Q: One tyrosine on a target loop is surrounded by aromatic side chains from both chains of an antibody Fv. How do replacements around that site affect binding? The target is a plasmid pRiA4b Orf3-like domain-containing protein from Alphaproteobacteria.

Target: MTADALVILRIELLHTEPLVWRRVAVRGTTSLAALHKIIQAAMGWLDYHLWEFEVEGATYGLPDPDGMDWGRTIKRASTIKLQKLLDAGVETFGYVYDMGDNWEHQIIIERVEAAQPDQPYPQFLGGERRCPPEDCGGVPGYYDFLDDIAEPDKGRGSKKKKEALDWYGGPYDPDDIDEEQIRITLKRIANASRMKKAVNP

Starting Fv: VH: QVQLVQSGAEVKKPGASVKVSCKAFGYTFTRHVLHWVRQAPGQGLEWVGWINPKEGTTNYAQKFQGRVTMTRDTSISTAYMELSRLRSDDTAVYYCARHNRKQNAFDIWGQGTMVTVSS VL: DIQMTQSPSSVSASVGDRVTIACRASESISKNLNWYQQRPGKAPQLLIYAASSLQSGVPSRFSGSGSGTDFTLTINSLQPEDFATYYCQQFELGIATFGGGTKLEIK

A: That tyrosine is Y48. All structures and binding effects here are computed, not measured. Numbering is sequential along each chain. Binder residues are marked heavy or light, and the rest are the target's.

Q: Heavy E55 hydrogen-bonds to H49, and light I29 grazes Q181, I184 and R188. Does E to R at heavy position 55, with I to V at light position 29, leave affinity intact?

A: No, predicted affinity drops. No reliable bound structure emerges to show which replacement is responsible.

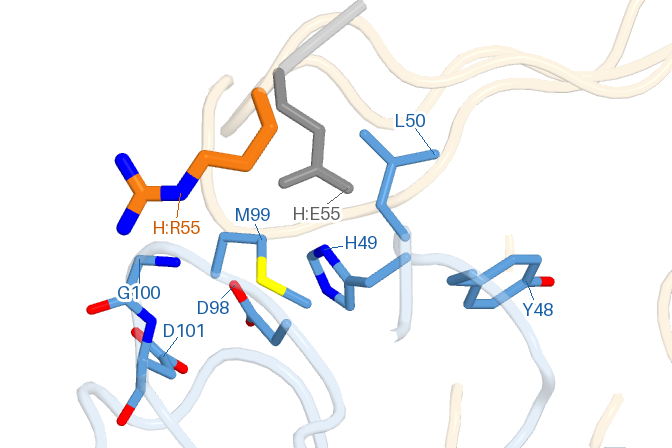
E to R at heavy position 55, old side chain gray and new orange, with target residues including H49 and D98 in blue. The close-ups each come from a single predicted structure, whose polar contacts are dashed; the text follows the consensus of the predictions, so the two can differ.

Q: Heavy R31 rests on W167, while light E92 hydrogen-bonds to T185 and salt-bridges R188. What happens with R to F at heavy position 31 and E to T at light position 92?

A: Predicted binding gets much weaker. The geometry is uncertain, but threonine cannot keep that salt bridge, which may contribute.

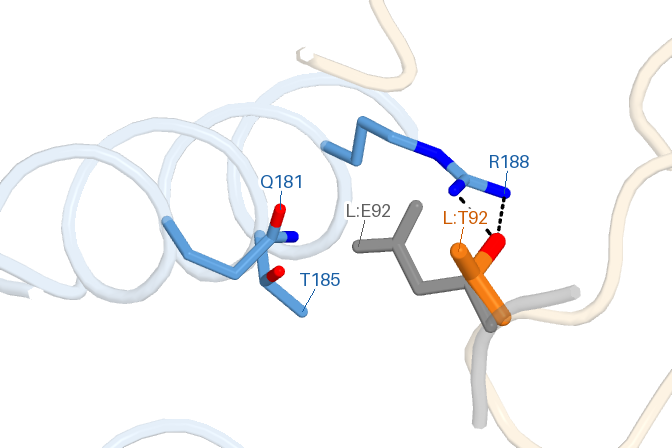
E to T at light position 92, with Q181, T185 and R188.

Q: Is the variant with R to I at heavy position 31 and E to H at heavy position 55, the partners of W167 and H49, a stronger binder?

A: No, it is predicted to be far weaker. Its contacts cannot be placed reliably, so the cause stays open.

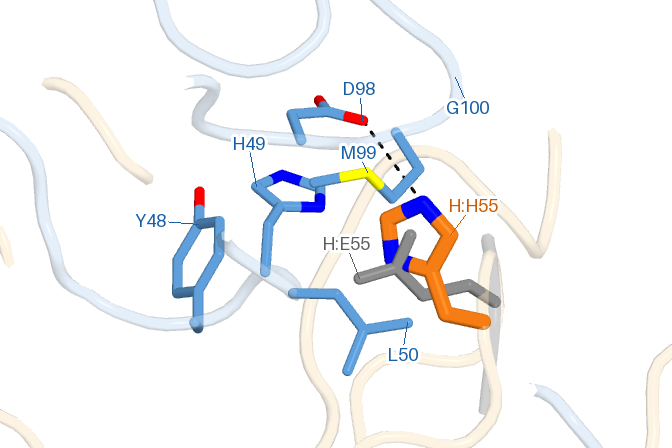
E to H at heavy position 55, with H49, L50 and D98.

Q: Light L93 lies against T185 and I189. Does L to Q at light position 93, with R to K at heavy position 31 beside W167, damage the interface?

A: Yes, binding is expected to suffer. There is no dependable structure, but polar glutamine may suit the hydrophobic I189 less well than leucine.

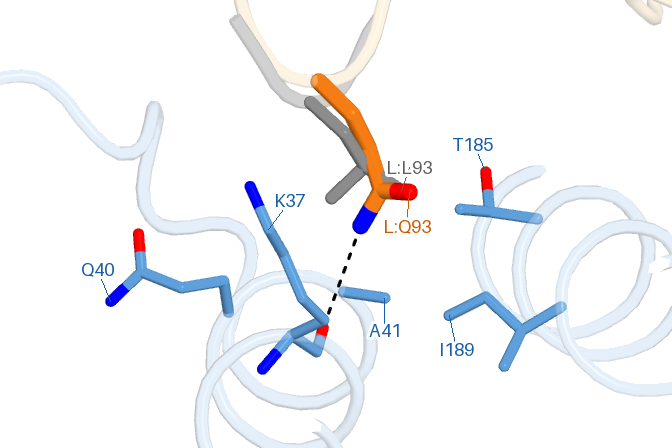
L to Q at light position 93, with Q40, T185 and I189.

Q: Heavy Q103 just brushes G169, as light G94 does L46. Would Q to L at heavy position 103 plus G to W at light position 94 bind less well than the parent?

A: Yes, far less well in the prediction, with no clear binding mode. Tryptophan may not fit where glycine sits.

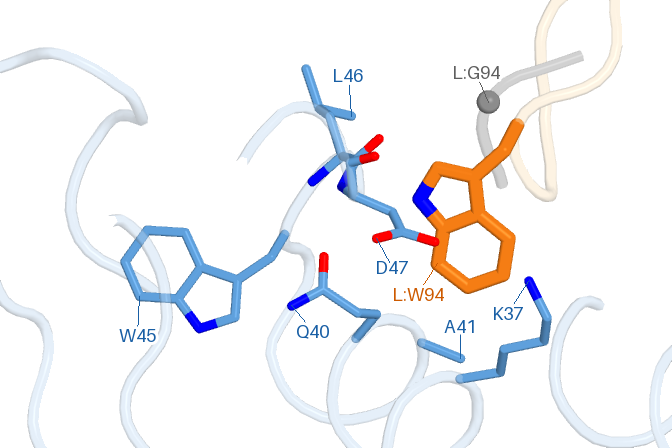
G to W at light position 94, with W45, L46 and D47.

Q: Heavy K102 runs along Y168 to P171, bonds to the Y168 backbone and sits near R130. Does K to W at heavy position 102, again with G to W at light position 94, preserve affinity?

A: No, computed affinity drops sharply, and the geometry is unresolved. Both variants containing light W94 fare badly, which casts suspicion on it without isolating it.

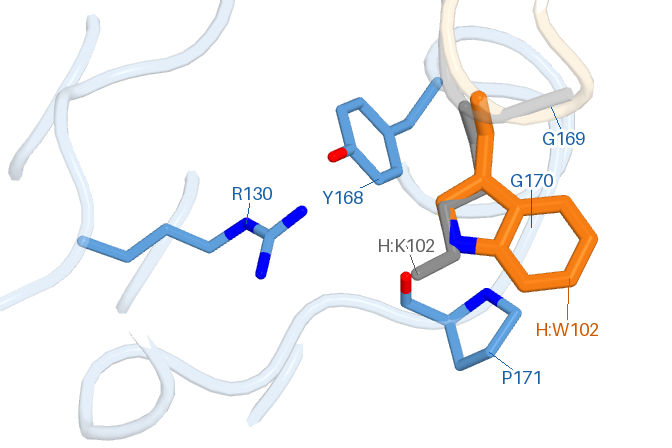
K to W at heavy position 102, with R130 and Y168 to P171.

Q: Heavy R101 salt-bridges D135, bonds to the E134 backbone and touches W167 and Y168. What if we go with R to H at heavy position 101 and K to G at heavy position 102?

A: Predicted binding improves greatly, and this becomes the parent. Both backbone bonds survive, and heavy H101 fits against E134 and D135. Heavy R31 gains a bond to the D135 backbone, and heavy Q103 settles on G169. Removing the positive charge near R130 plausibly relieves repulsion, though the two replacements cannot be separated.

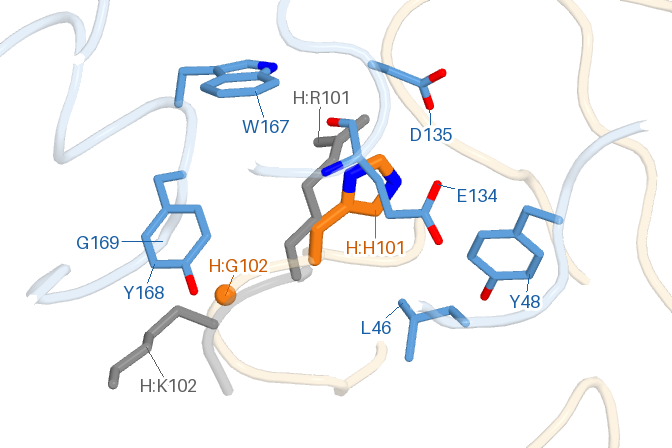
R to H at heavy position 101 and K to G at heavy position 102, with E134, D135 and Y168.

Q: Given those contacts around E134 and D135, do R to I at heavy position 31 and H to Y at heavy position 101 make a stronger binder?

A: No, it is predicted to bind about as well, so the parent stays. Both positions lose their bonds to the target backbone, but isoleucine touches D135 and W167, while tyrosine bonds to D135 and reaches L46 and Y48. The exchanges may cancel.

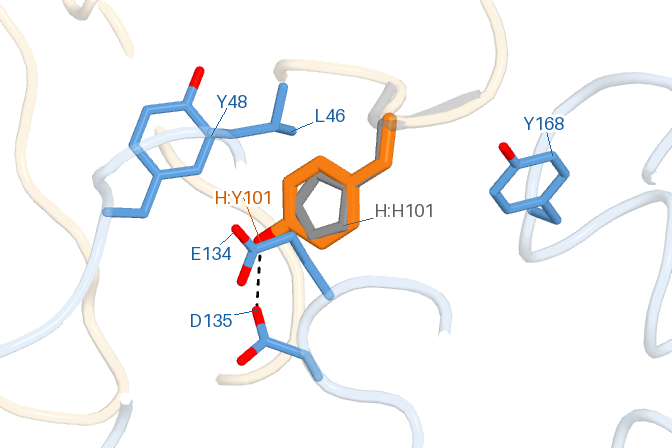
H to Y at heavy position 101, with L46, Y48 and D135.

Q: Heavy E55 now bonds to H49 and the L50 and M99 backbones, while light K31 hardly reaches Q181. Do E to D at heavy position 55 and K to R at light position 31 harm the interface?

A: No, predicted binding holds, and the parent is unchanged. The shorter aspartate keeps only the H49 bond, and heavy T57 loses its contacts. A new salt bridge from light R31 to E180 may compensate.

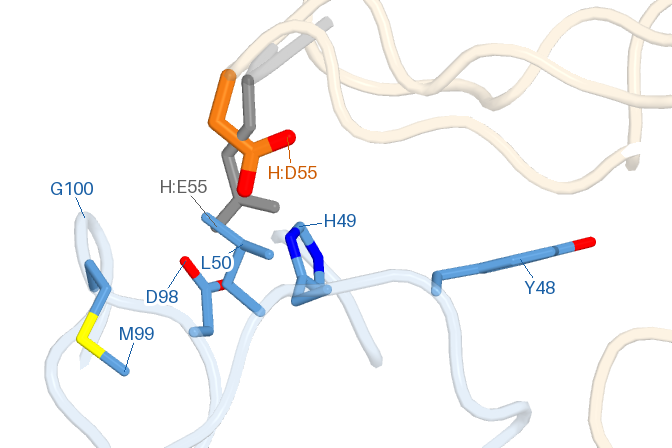
E to D at heavy position 55, with H49, L50 and M99.

Q: Heavy T57 bonds to the Y48 backbone and touches L50, and light I29 still only skims the target. Would T to N at heavy position 57 with I to L at light position 29 bind less well?

A: No, it is predicted to bind better, and both replacements carry forward. The new residues make the same contacts as the old, which leaves the gain unexplained.

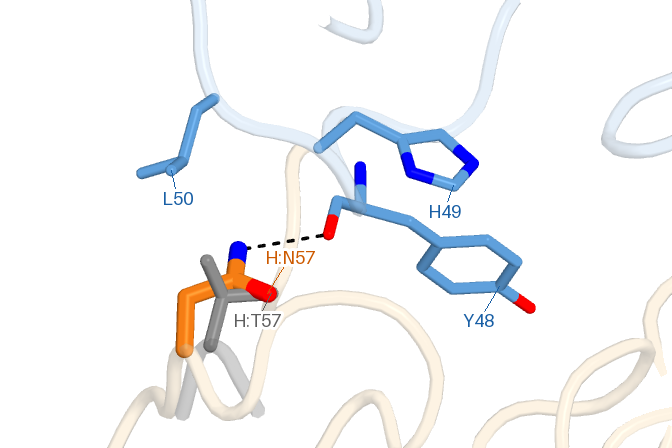
T to N at heavy position 57, with Y48, H49 and L50.

Q: Light F91 presses on L46 and Y48. Does F to I at light position 91 leave affinity intact?

A: Predicted affinity actually increases, making this the parent. Isoleucine scarcely meets Y48, and light L93 leaves I189. However, heavy H35 now rests against Y48, heavy H32 meets W167, and light S30 bonds to E180. A smaller side chain may let the surrounding loops seat better.

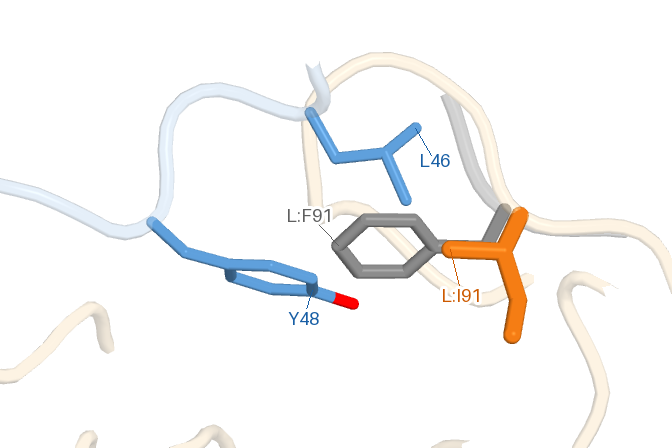
F to I at light position 91, with L46 and Y48.

Q: Heavy H101 now touches P133, E134 and Y168 and bonds to the E134 backbone. What happens with H to L at heavy position 101?

A: Modelled binding is roughly unchanged, so histidine stays. That bond disappears, as do those from heavy R31 and heavy Q103. Leucine keeps the packing and adds W167, perhaps offsetting the losses.

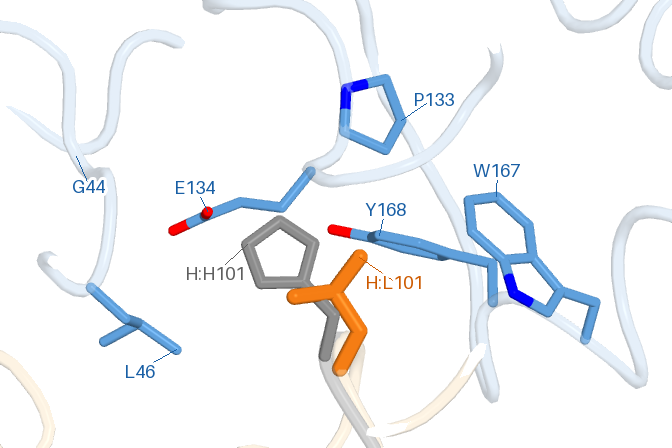
H to L at heavy position 101, with P133, E134, W167 and Y168.

Q: Heavy N57 contacts the Y48 backbone and L50, and heavy N104 touches L46. Is the variant with N to I at heavy position 57 and N to W at heavy position 104 stronger?

A: No, its predicted binding is similar, and neither replacement is kept. Isoleucine lies against H49 and L50, and tryptophan against L46 and Q181. Added packing may balance the lost bonds to the Y48 and E134 backbones.

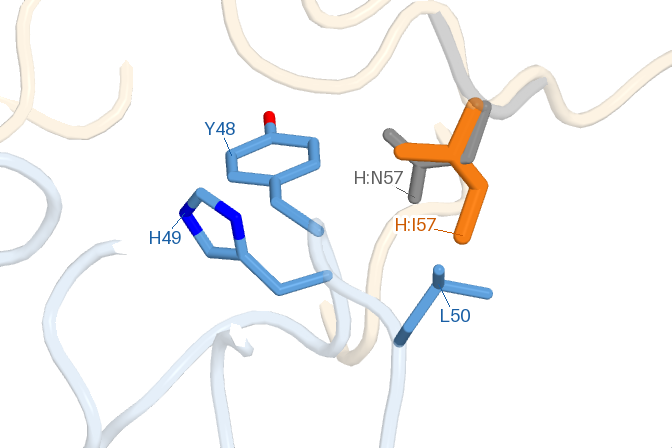
N to I at heavy position 57, with Y48, H49 and L50.

Q: Heavy Q103 rests on G169 and bonds to its backbone. Does Q to M at heavy position 103 damage the interface?

A: No, binding is expected to hold, and the parent stands. Methionine keeps the contact without the bond, suggesting that the bond adds little.

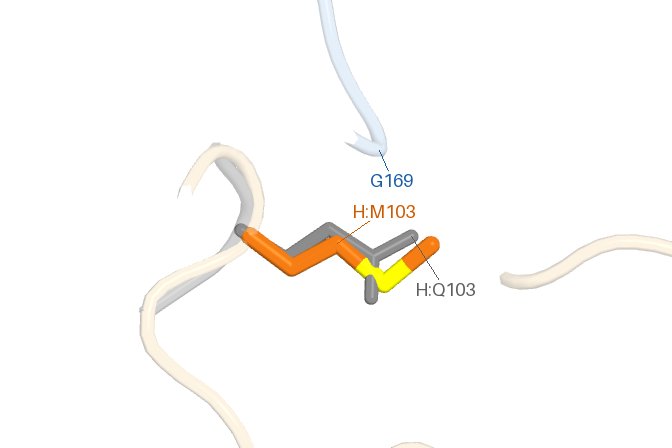
Q to M at heavy position 103, with G169.

Q: Which design ranks best overall?

A: The one carrying heavy N57, H101 and G102 with light L29 and I91. It is predicted to bind far better than the start, with a confidently modelled interface.

Its sequence: VH: QVQLVQSGAEVKKPGASVKVSCKAFGYTFTRHVLHWVRQAPGQGLEWVGWINPKEGNTNYAQKFQGRVTMTRDTSISTAYMELSRLRSDDTAVYYCARHNHGQNAFDIWGQGTMVTVSS VL: DIQMTQSPSSVSASVGDRVTIACRASESLSKNLNWYQQRPGKAPQLLIYAASSLQSGVPSRFSGSGSGTDFTLTINSLQPEDFATYYCQQIELGIATFGGGTKLEIK

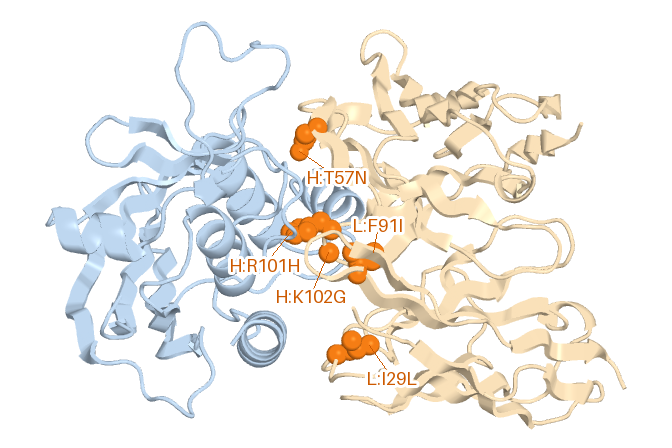
The final complex, target pale blue and binder pale orange, with side chains that differ from the start as orange spheres.

Q: What does this target want from a binder?

A: The predictions favor enclosing Y48 with the hydrophobic or aromatic heavy V33, H35, W50 and H99, while the polar heavy N52, E55 and N57 hydrogen-bond to its loop. Charges are complementary: heavy K54 faces D98, D101 and D135, and light E27 and E92 face R188. Many of these roles rest on modelled contacts alone.

They also favor isoleucine over phenylalanine at light position 91, and histidine and glycine over two basic residues at heavy positions 101 and 102. Leucine serves about as well as that histidine. Replacements to avoid, though seen only in pairs, include tryptophan at light position 94, arginine or histidine at heavy position 55, threonine at light position 92 and glutamine at light position 93.